Antibody side chains at the surface of a spore protein

The target is small, acid-soluble spore protein I from Bacilli incertae sedis: MENISIRKYITDSFKGDNESEIKQAIDDTIKEGLEEALPGLGVFMEIIWNNASDELKKELLEILKAHLN

The starting binder is an antibody Fv: VH: EVQLVESGGDLVKPGGSLKLSCAASGFTFDYPYDSWVRQTPDKRLEWVATIRYDGSRIYYPDTVKGRFTISRDNAKNTLYLQMSSLKSEDTAMYYCTRSVFSYERIILDMEYWGQGTSVTVSS VL: NIMMTQSPSSLAVSAGEKVTMNCKSSQSIKKFLGGLGNVAWYQQKPGQSPKLLIYWAWARYSGVPDRFTGSGSGTDFTLTISSVQTEDLAVYYCHQLSSLSNQTFGGGTKLEIK

Structure prediction before any mutation:
Amino acid sequence: MENISIRKYITDSFKGDNESEIKQAIDDTIKEGLEEALPGLGVFMEIIWNNASDELKKELLEILKAHLN
Amino acid sequence: EVQLVESGGDLVKPGGSLKLSCAASGFTFDYPYDSWVRQTPDKRLEWVATIRYDGSRIYYPDTVKGRFTISRDNAKNTLYLQMSSLKSEDTAMYYCTRSVFSYERIILDMEYWGQGTSVTVSS
Amino acid sequence: NIMMTQSPSSLAVSAGEKVTMNCKSSQSIKKFLGGLGNVAWYQQKPGQSPKLLIYWAWARYSGVPDRFTGSGSGTDFTLTISSVQTEDLAVYYCHQLSSLSNQTFGGGTKLEIK
């Protein structure tokens, strides 16, 4: 319990939340715009990437490439 | 060893002004937010001001907005609270606090507290 | 603004007893993907500054003994001490940090040891 990581915090805090609640947290976090919340968004991105199909990963990469130049 | 030391508390008359200082030492990593919190004589805690380490974000509750100004001097590693138009309800022990950022553990709550400096506003 | 109401205002227990204290917010505390949007608990021993016990409603801060447990979500939050020790004599405050511009402490719960 001593060294609770951001990965454990995020997974434990959102355990049991439905899609609408997860979406609201993402939207609210992005709207607030704090640099200190970027690691939490990173945890969600890590979960998505580790469980996404190759097709979905391709779509995500196309979005990123279009906006990173 | 990390340390926060407040100073500048005094007895002042209503309508007066006072500037508090908080000297920080021993910190070797990023600290995203510093705050002032006061404890009134009835032992209630009240948040007073928050500032981001680079000054880009500053926040106040309505009770002090327009009368108090938080600032910092990063070269001196010192946090300030400029208080003006002081009222008797501003009588309190004033603490400075610091949160510490870590990518493994994001704690914006007040991890470190100084010992406090006492402000009394009385005729 | 979000009000935080603590109960009881004070209590006295014998060493070894279990203690539960409550904090109720006037609005649901939003979740964020960062350090915002949760409740913290602070302990203030006589003559000392407050110190952080619990963050993210449930996570023990470094060095905090296992007998301290935080829980809750939404509007209802609790701090439990499973077996009170004499050094636990203190006032305990909850604190909400729904945004950096919206922070509120509860009124405190004073714990005395018989």

The site spans the target's N-terminus, a hydrophobic patch around Ile10, Phe14, Leu41 and Phe44, and an acidic stretch including Asp28, Glu32 and Glu36. HC and LC mark the binder's heavy and light chains, and numbering is sequential along each chain. All structures and outcomes here are computed, with no binding measured. Each variant is compared with the parent, the best design so far.

The first variant has proline in place of HC Arg52, which forms a salt bridge with target Glu36, and aspartate in place of HC Phe101, which packs on the same glutamate. It ranks worse. No reliable pose emerges, but losing a positive charge and adding a negative one beside Glu36 is plausibly unfavorable.

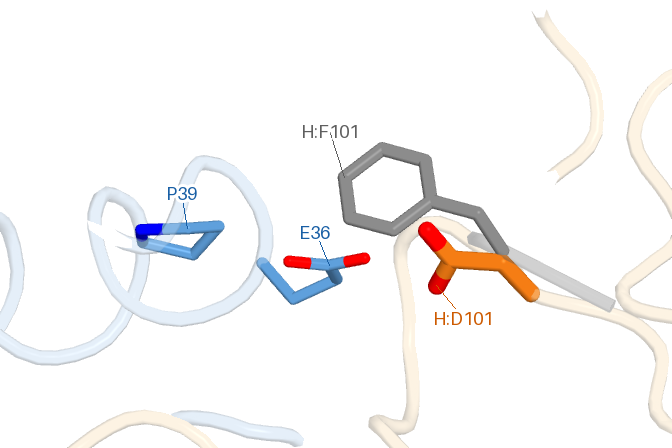
Aspartate in place of HC Phe101 near target Glu36 and Pro39, with the old side chain gray, the new one orange and target residues blue. Each close-up shows one of several predicted models, with close polar atoms joined by dashes; the text follows the consensus of the predictions, so the two can differ.

The next variant has arginine in place of LC Lys30 and lysine in place of LC Phe32, which respectively graze and pack on target Asp28. It also has threonine in place of LC Ala57 and tyrosine in place of LC Ser62, neither previously in steady contact. Predicted affinity rises, and this becomes the parent. Arg30 forms a salt bridge with target Asp28 and packs on Gln24, Lys32 pairs with target Glu32, and Tyr62 reaches target Met1. Charge complementarity is a likely reason, though no change is tested alone.

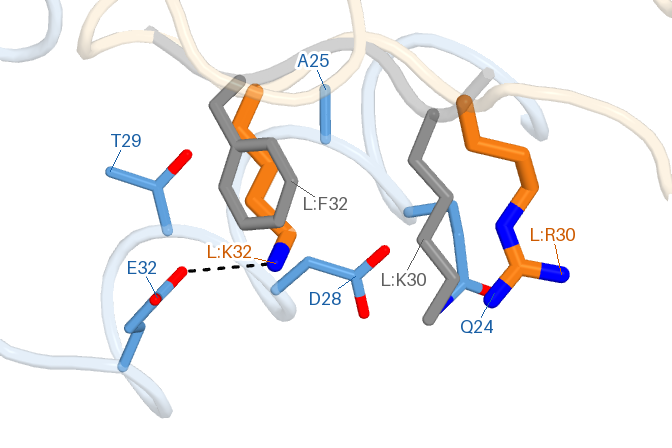
Lysine in place of LC Phe32 and arginine in place of LC Lys30, with target Gln24, Asp28 and Glu32.

Histidine in place of HC Arg52, the partner of target Glu36, comes with glutamine in place of HC Glu104, whose backbone hydrogen-bonds to target Ile6. The pair underperforms in silico. Both interactions disappear, and histidine, shorter and mostly neutral, is probably a poor substitute beside a carboxylate.

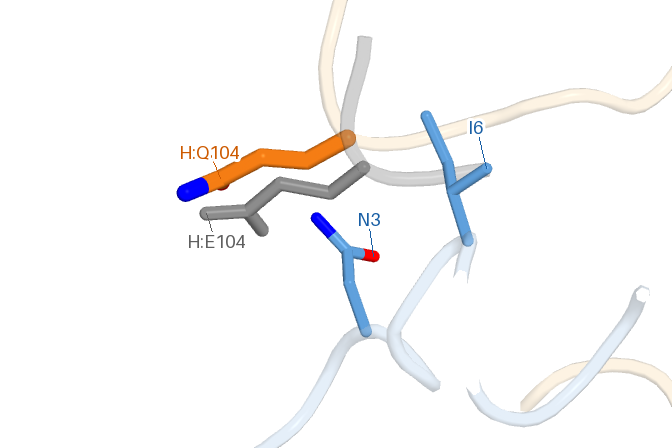
Glutamine in place of HC Glu104, with target Asn3 and Ile6.

HC Arg57 hydrogen-bonds to the backbone of target Gly33 and packs on Leu34, while LC Tyr55 packs on target Tyr9. With tyrosine in place of Arg57 and aspartate in place of Tyr55, the ranking is about level, and the parent stays. Both new residues only brush the target, suggesting that the old contacts contribute little in this parent.

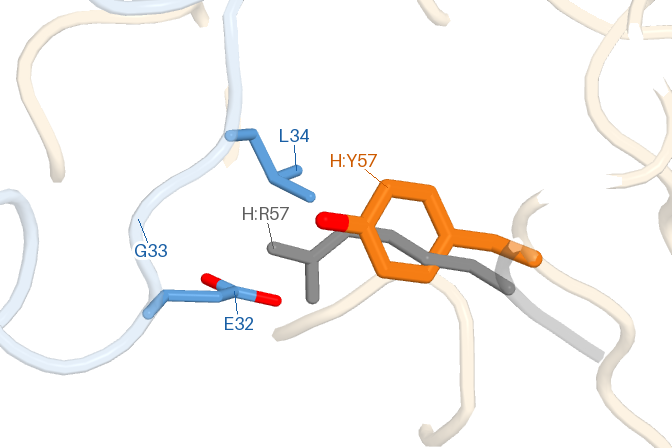
Tyrosine in place of HC Arg57, with target Gly33 and Leu34.

Another variant has aspartate in place of HC Glu104, tyrosine in place of LC Lys32, proline in place of LC Leu36 and alanine in place of LC Tyr61. Glu104 bonds to the backbone of target Ile6, Lys32 pairs with target Glu32, Leu36 grazes the site, and Tyr61 has no steady contact. It ranks far worse. Without a dependable pose, the lost charge and a proline-constrained loop are only possible explanations.

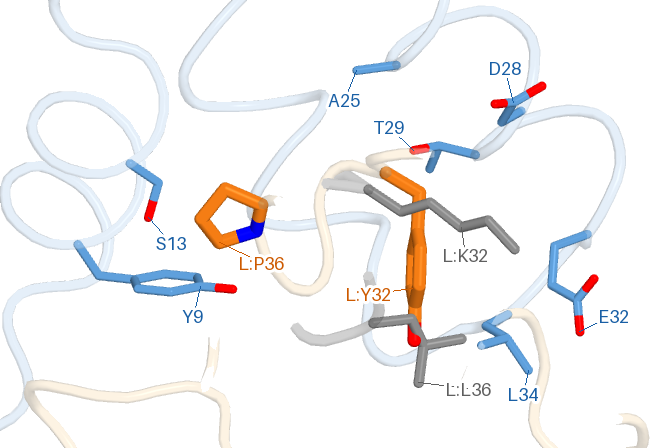
Tyrosine in place of LC Lys32 and proline in place of LC Leu36, with target Asp28, Glu32 and Leu34.

Next come threonine in place of HC Arg105, which grazes target Ile4, and glutamate in place of LC Gly34, which grazes target Glu36 and Ala37. The combination is expected to help and is carried forward. Thr105 packs on target Asn3, and Glu34 on target Glu36 and Ala37. Closer packing may outweigh the cost of bringing like charges together.

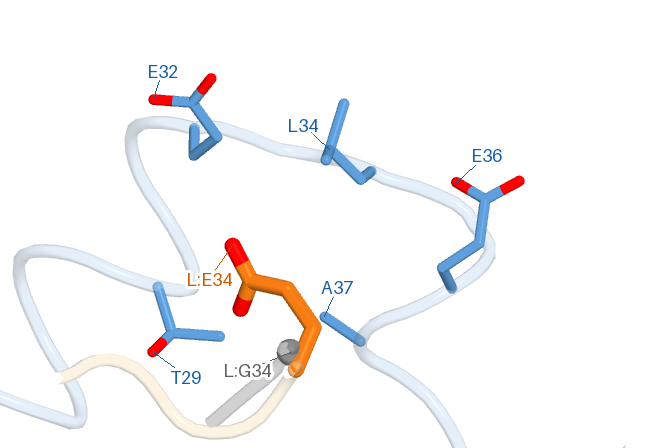
Glutamate in place of LC Gly34, with target Glu36 and Ala37.

HC Tyr33 hydrogen-bonds to target Glu36, LC Leu33 sits in the hydrophobic patch, LC Asn38 hydrogen-bonds to target Tyr9, and LC Tyr62 touches target Met1. This variant has methionine in place of Tyr33, phenylalanine in place of Leu33, serine in place of Asn38 and aspartate in place of Tyr62. Predicted affinity falls sharply. Phe33 still occupies the patch, exchanging target Ile10 for Ile26, but those hydrogen bonds and the Met1 contact vanish, so the damage may be cumulative.

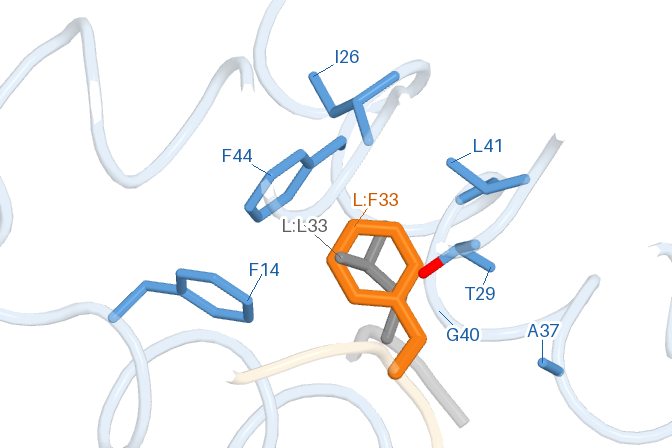
Phenylalanine in place of LC Leu33, with target Phe14, Ile26, Leu41 and Phe44.

Valine in place of LC Leu33, in that same patch, is paired with asparagine in place of LC Ser99, which skims target Glu32. This ranks worse. Asn99 remains marginal, while Val33 no longer reaches target Phe14 and probably underfills the patch.

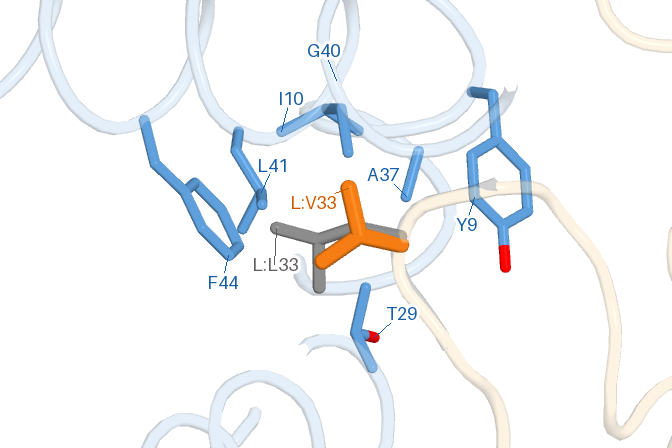
Valine in place of LC Leu33, with target Ile10, Leu41 and Phe44.

Now serine in place of HC Thr105, which packs on target Asn3, joins isoleucine in place of LC Trp56, which packs on target Ile4 and Tyr9. The variant outperforms the parent in silico and replaces it. Ser105 hydrogen-bonds to Asn3, and Ile56 keeps the tryptophan's partners. HC Ile106 gains a backbone hydrogen bond with Ile4 as HC Glu104 loses its bond to Ile6. The smaller side chains may let the target's N-terminus settle against the HC loop.

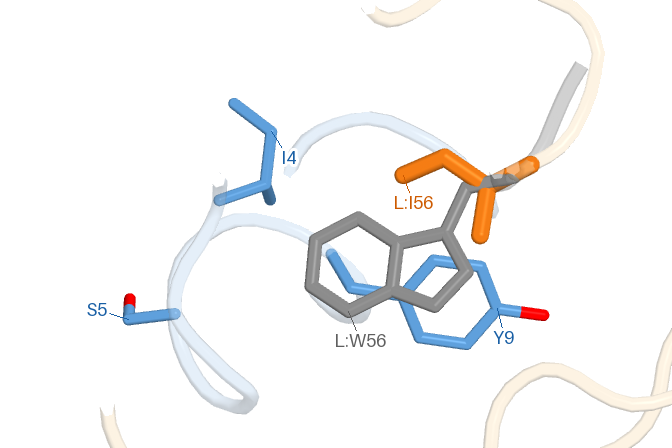
Isoleucine in place of LC Trp56, with target Ile4 and Tyr9.

LC Tyr55 now packs on target Ile4 and hydrogen-bonds to its backbone, while LC Ile56 touches Ile4 and Tyr9. Methionine in place of Tyr55 with tryptophan in place of Ile56 is predicted to be tolerated, without gain, so the parent stays. Both keep their packing, though the Tyr55 and HC Ile106 hydrogen bonds to Ile4 go. The larger ring may compensate.

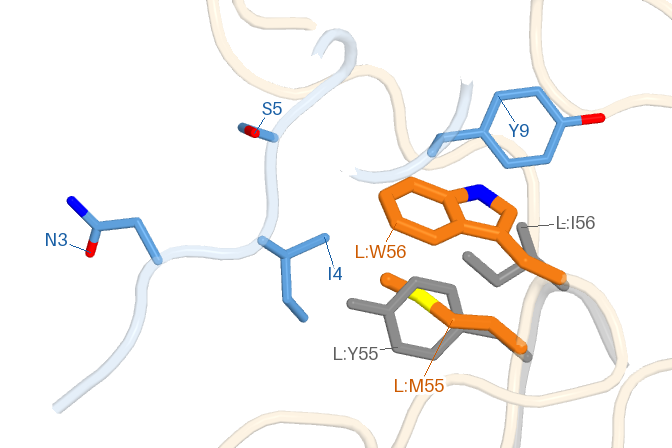
Tryptophan in place of LC Ile56 and methionine in place of LC Tyr55, with target Ile4 and Tyr9.

The following variant has tryptophan in place of both HC Tyr33 and LC Tyr55, which hydrogen-bond to target Glu36 and Ile4 respectively. It is predicted to be very damaging. Trp33 still bonds to Glu36, but Trp55 loses steady contact, and HC Ile106 loses its backbone bond to Ile4. Added bulk may disturb the fit at either position.

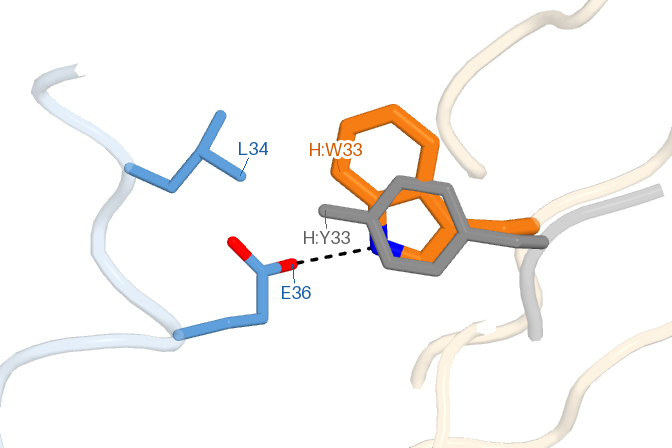
Tryptophan in place of HC Tyr33, with target Leu34 and Glu36.

Valine in place of HC Ser105, the hydrogen-bond partner of target Asn3, accompanies glycine in place of LC Lys32, which lies along target Asp28, Thr29 and Glu32. The design ranks far worse. Valine can only pack on Asn3, glycine keeps just a backbone bond to target Tyr9, and the salt bridges from LC positions 30 and 32 both disappear. These polar losses probably explain the drop.

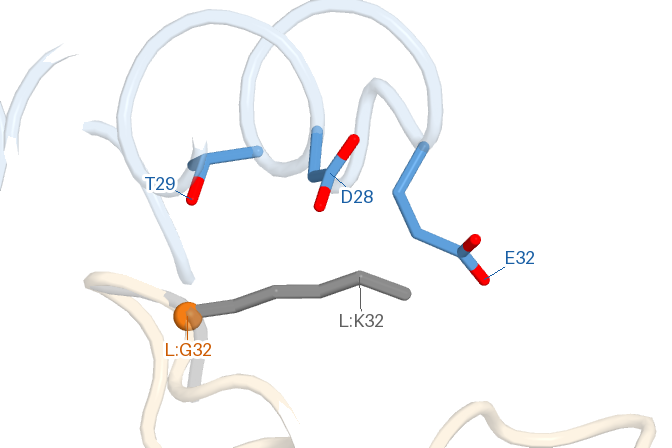
Glycine in place of LC Lys32, with target Asp28, Thr29 and Glu32.

The next set is aspartate in place of HC Tyr33, methionine in place of HC Tyr103, and tyrosine in place of both LC Lys32 and LC Ala59. The old residues touch, in order, target Glu36, Ile6 and Pro39, the acidic stretch, and Ile4. The set underperforms badly in silico. The pose is uncertain, though adding an acid and removing a base would be expected to suit this acidic surface poorly.

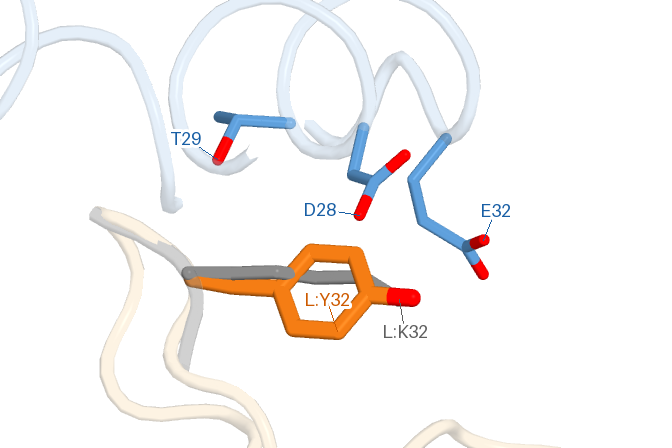
Tyrosine in place of LC Lys32, with target Asp28, Thr29 and Glu32.

Lysine in place of LC Arg30, which pairs with target Asp28, and glycine in place of LC Glu34, which packs on target Glu36 and Ala37, restore two starting residues. Predicted affinity falls steeply. The salt bridge and the packing are both lost. Since lysine keeps the charge, arginine's reach and shape may matter, but the glycine could equally be responsible.

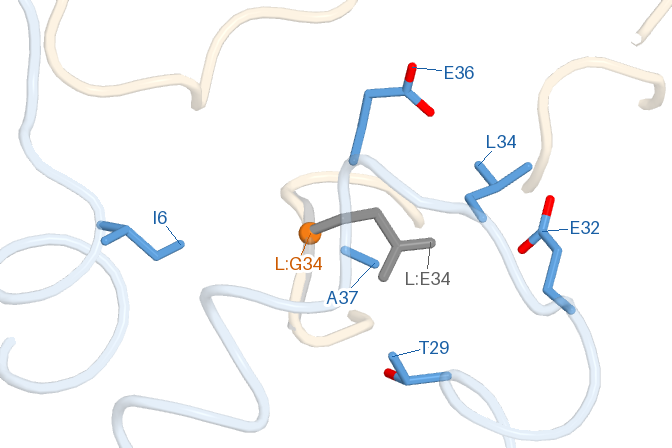
Glycine in place of LC Glu34, with target Glu36 and Ala37.

Threonine in place of HC Ser105 is combined with methionine in place of LC Tyr55, altering the residues that hydrogen-bond to target Asn3 and Ile4. This is expected to hurt greatly. Both new residues make only glancing contact, and HC Ile106 loses its backbone bond. Met55 was tolerated alongside Ser105 and LC Trp56, so these positions probably depend on one another.

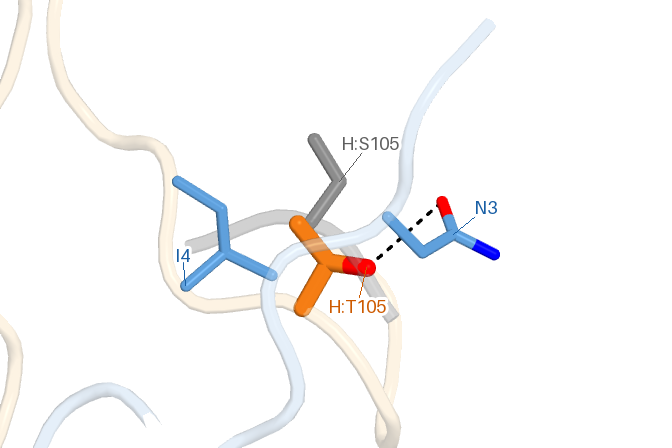
Threonine in place of HC Ser105, with target Asn3 and Ile4.

Arginine in place of HC Tyr33, which packs on and bonds to target Glu36, comes with valine in place of LC Ala59, which touches target Ile4. The variant ranks far worse. Arg33 forms a salt bridge with Glu36 but lacks the ring's packing, Val59 still touches Ile4, and a few contacts elsewhere slip. These differences do not clearly explain so large a drop.

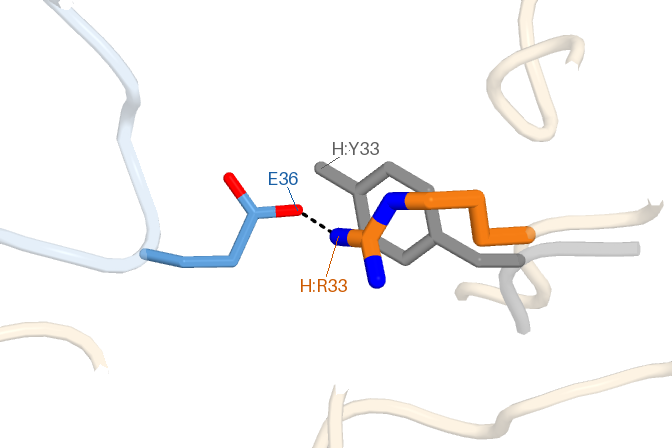
Arginine in place of HC Tyr33, with target Glu36.

The best design carries HC Ser105 and LC Arg30, Lys32, Glu34, Ile56, Thr57 and Tyr62. It ranks far better than the start, with a confidently predicted interface: VH: EVQLVESGGDLVKPGGSLKLSCAASGFTFDYPYDSWVRQTPDKRLEWVATIRYDGSRIYYPDTVKGRFTISRDNAKNTLYLQMSSLKSEDTAMYYCTRSVFSYESIILDMEYWGQGTSVTVSS VL: NIMMTQSPSSLAVSAGEKVTMNCKSSQSIRKKLEGLGNVAWYQQKPGQSPKLLIYITWARYYGVPDRFTGSGSGTDFTLTISSVQTEDLAVYYCHQLSSLSNQTFGGGTKLEIK

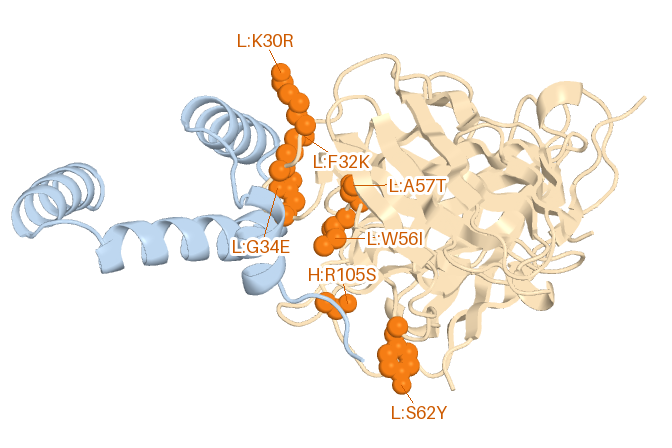
The final complex, with the target pale blue, the binder pale orange and side chains that differ from the start as orange spheres.

The predictions favor leucine at LC 33 to fill the hydrophobic patch, flanked by positive charges: LC Arg30, Lys31 and Lys32 pair with target Asp28, Asp17 and Glu32 respectively. Around target Glu36, they favor HC Arg52 for charge, HC Tyr33 for a ring and a hydrogen bond, and HC Phe101 and LC Glu34 for packing. At the target's N-terminus, they favor a small hydroxyl side chain at HC 105, backbone pairing by HC Tyr103 and Ile106, and hydrophobic contact from LC 55 and 56.

Changes to avoid include removing the salt bridges, shrinking LC Leu33, replacing HC Tyr33 and swapping HC Ser105 for a branched residue. Because every variant combines changes, these preferences are inferences from groups, and they may shift with the neighboring residues.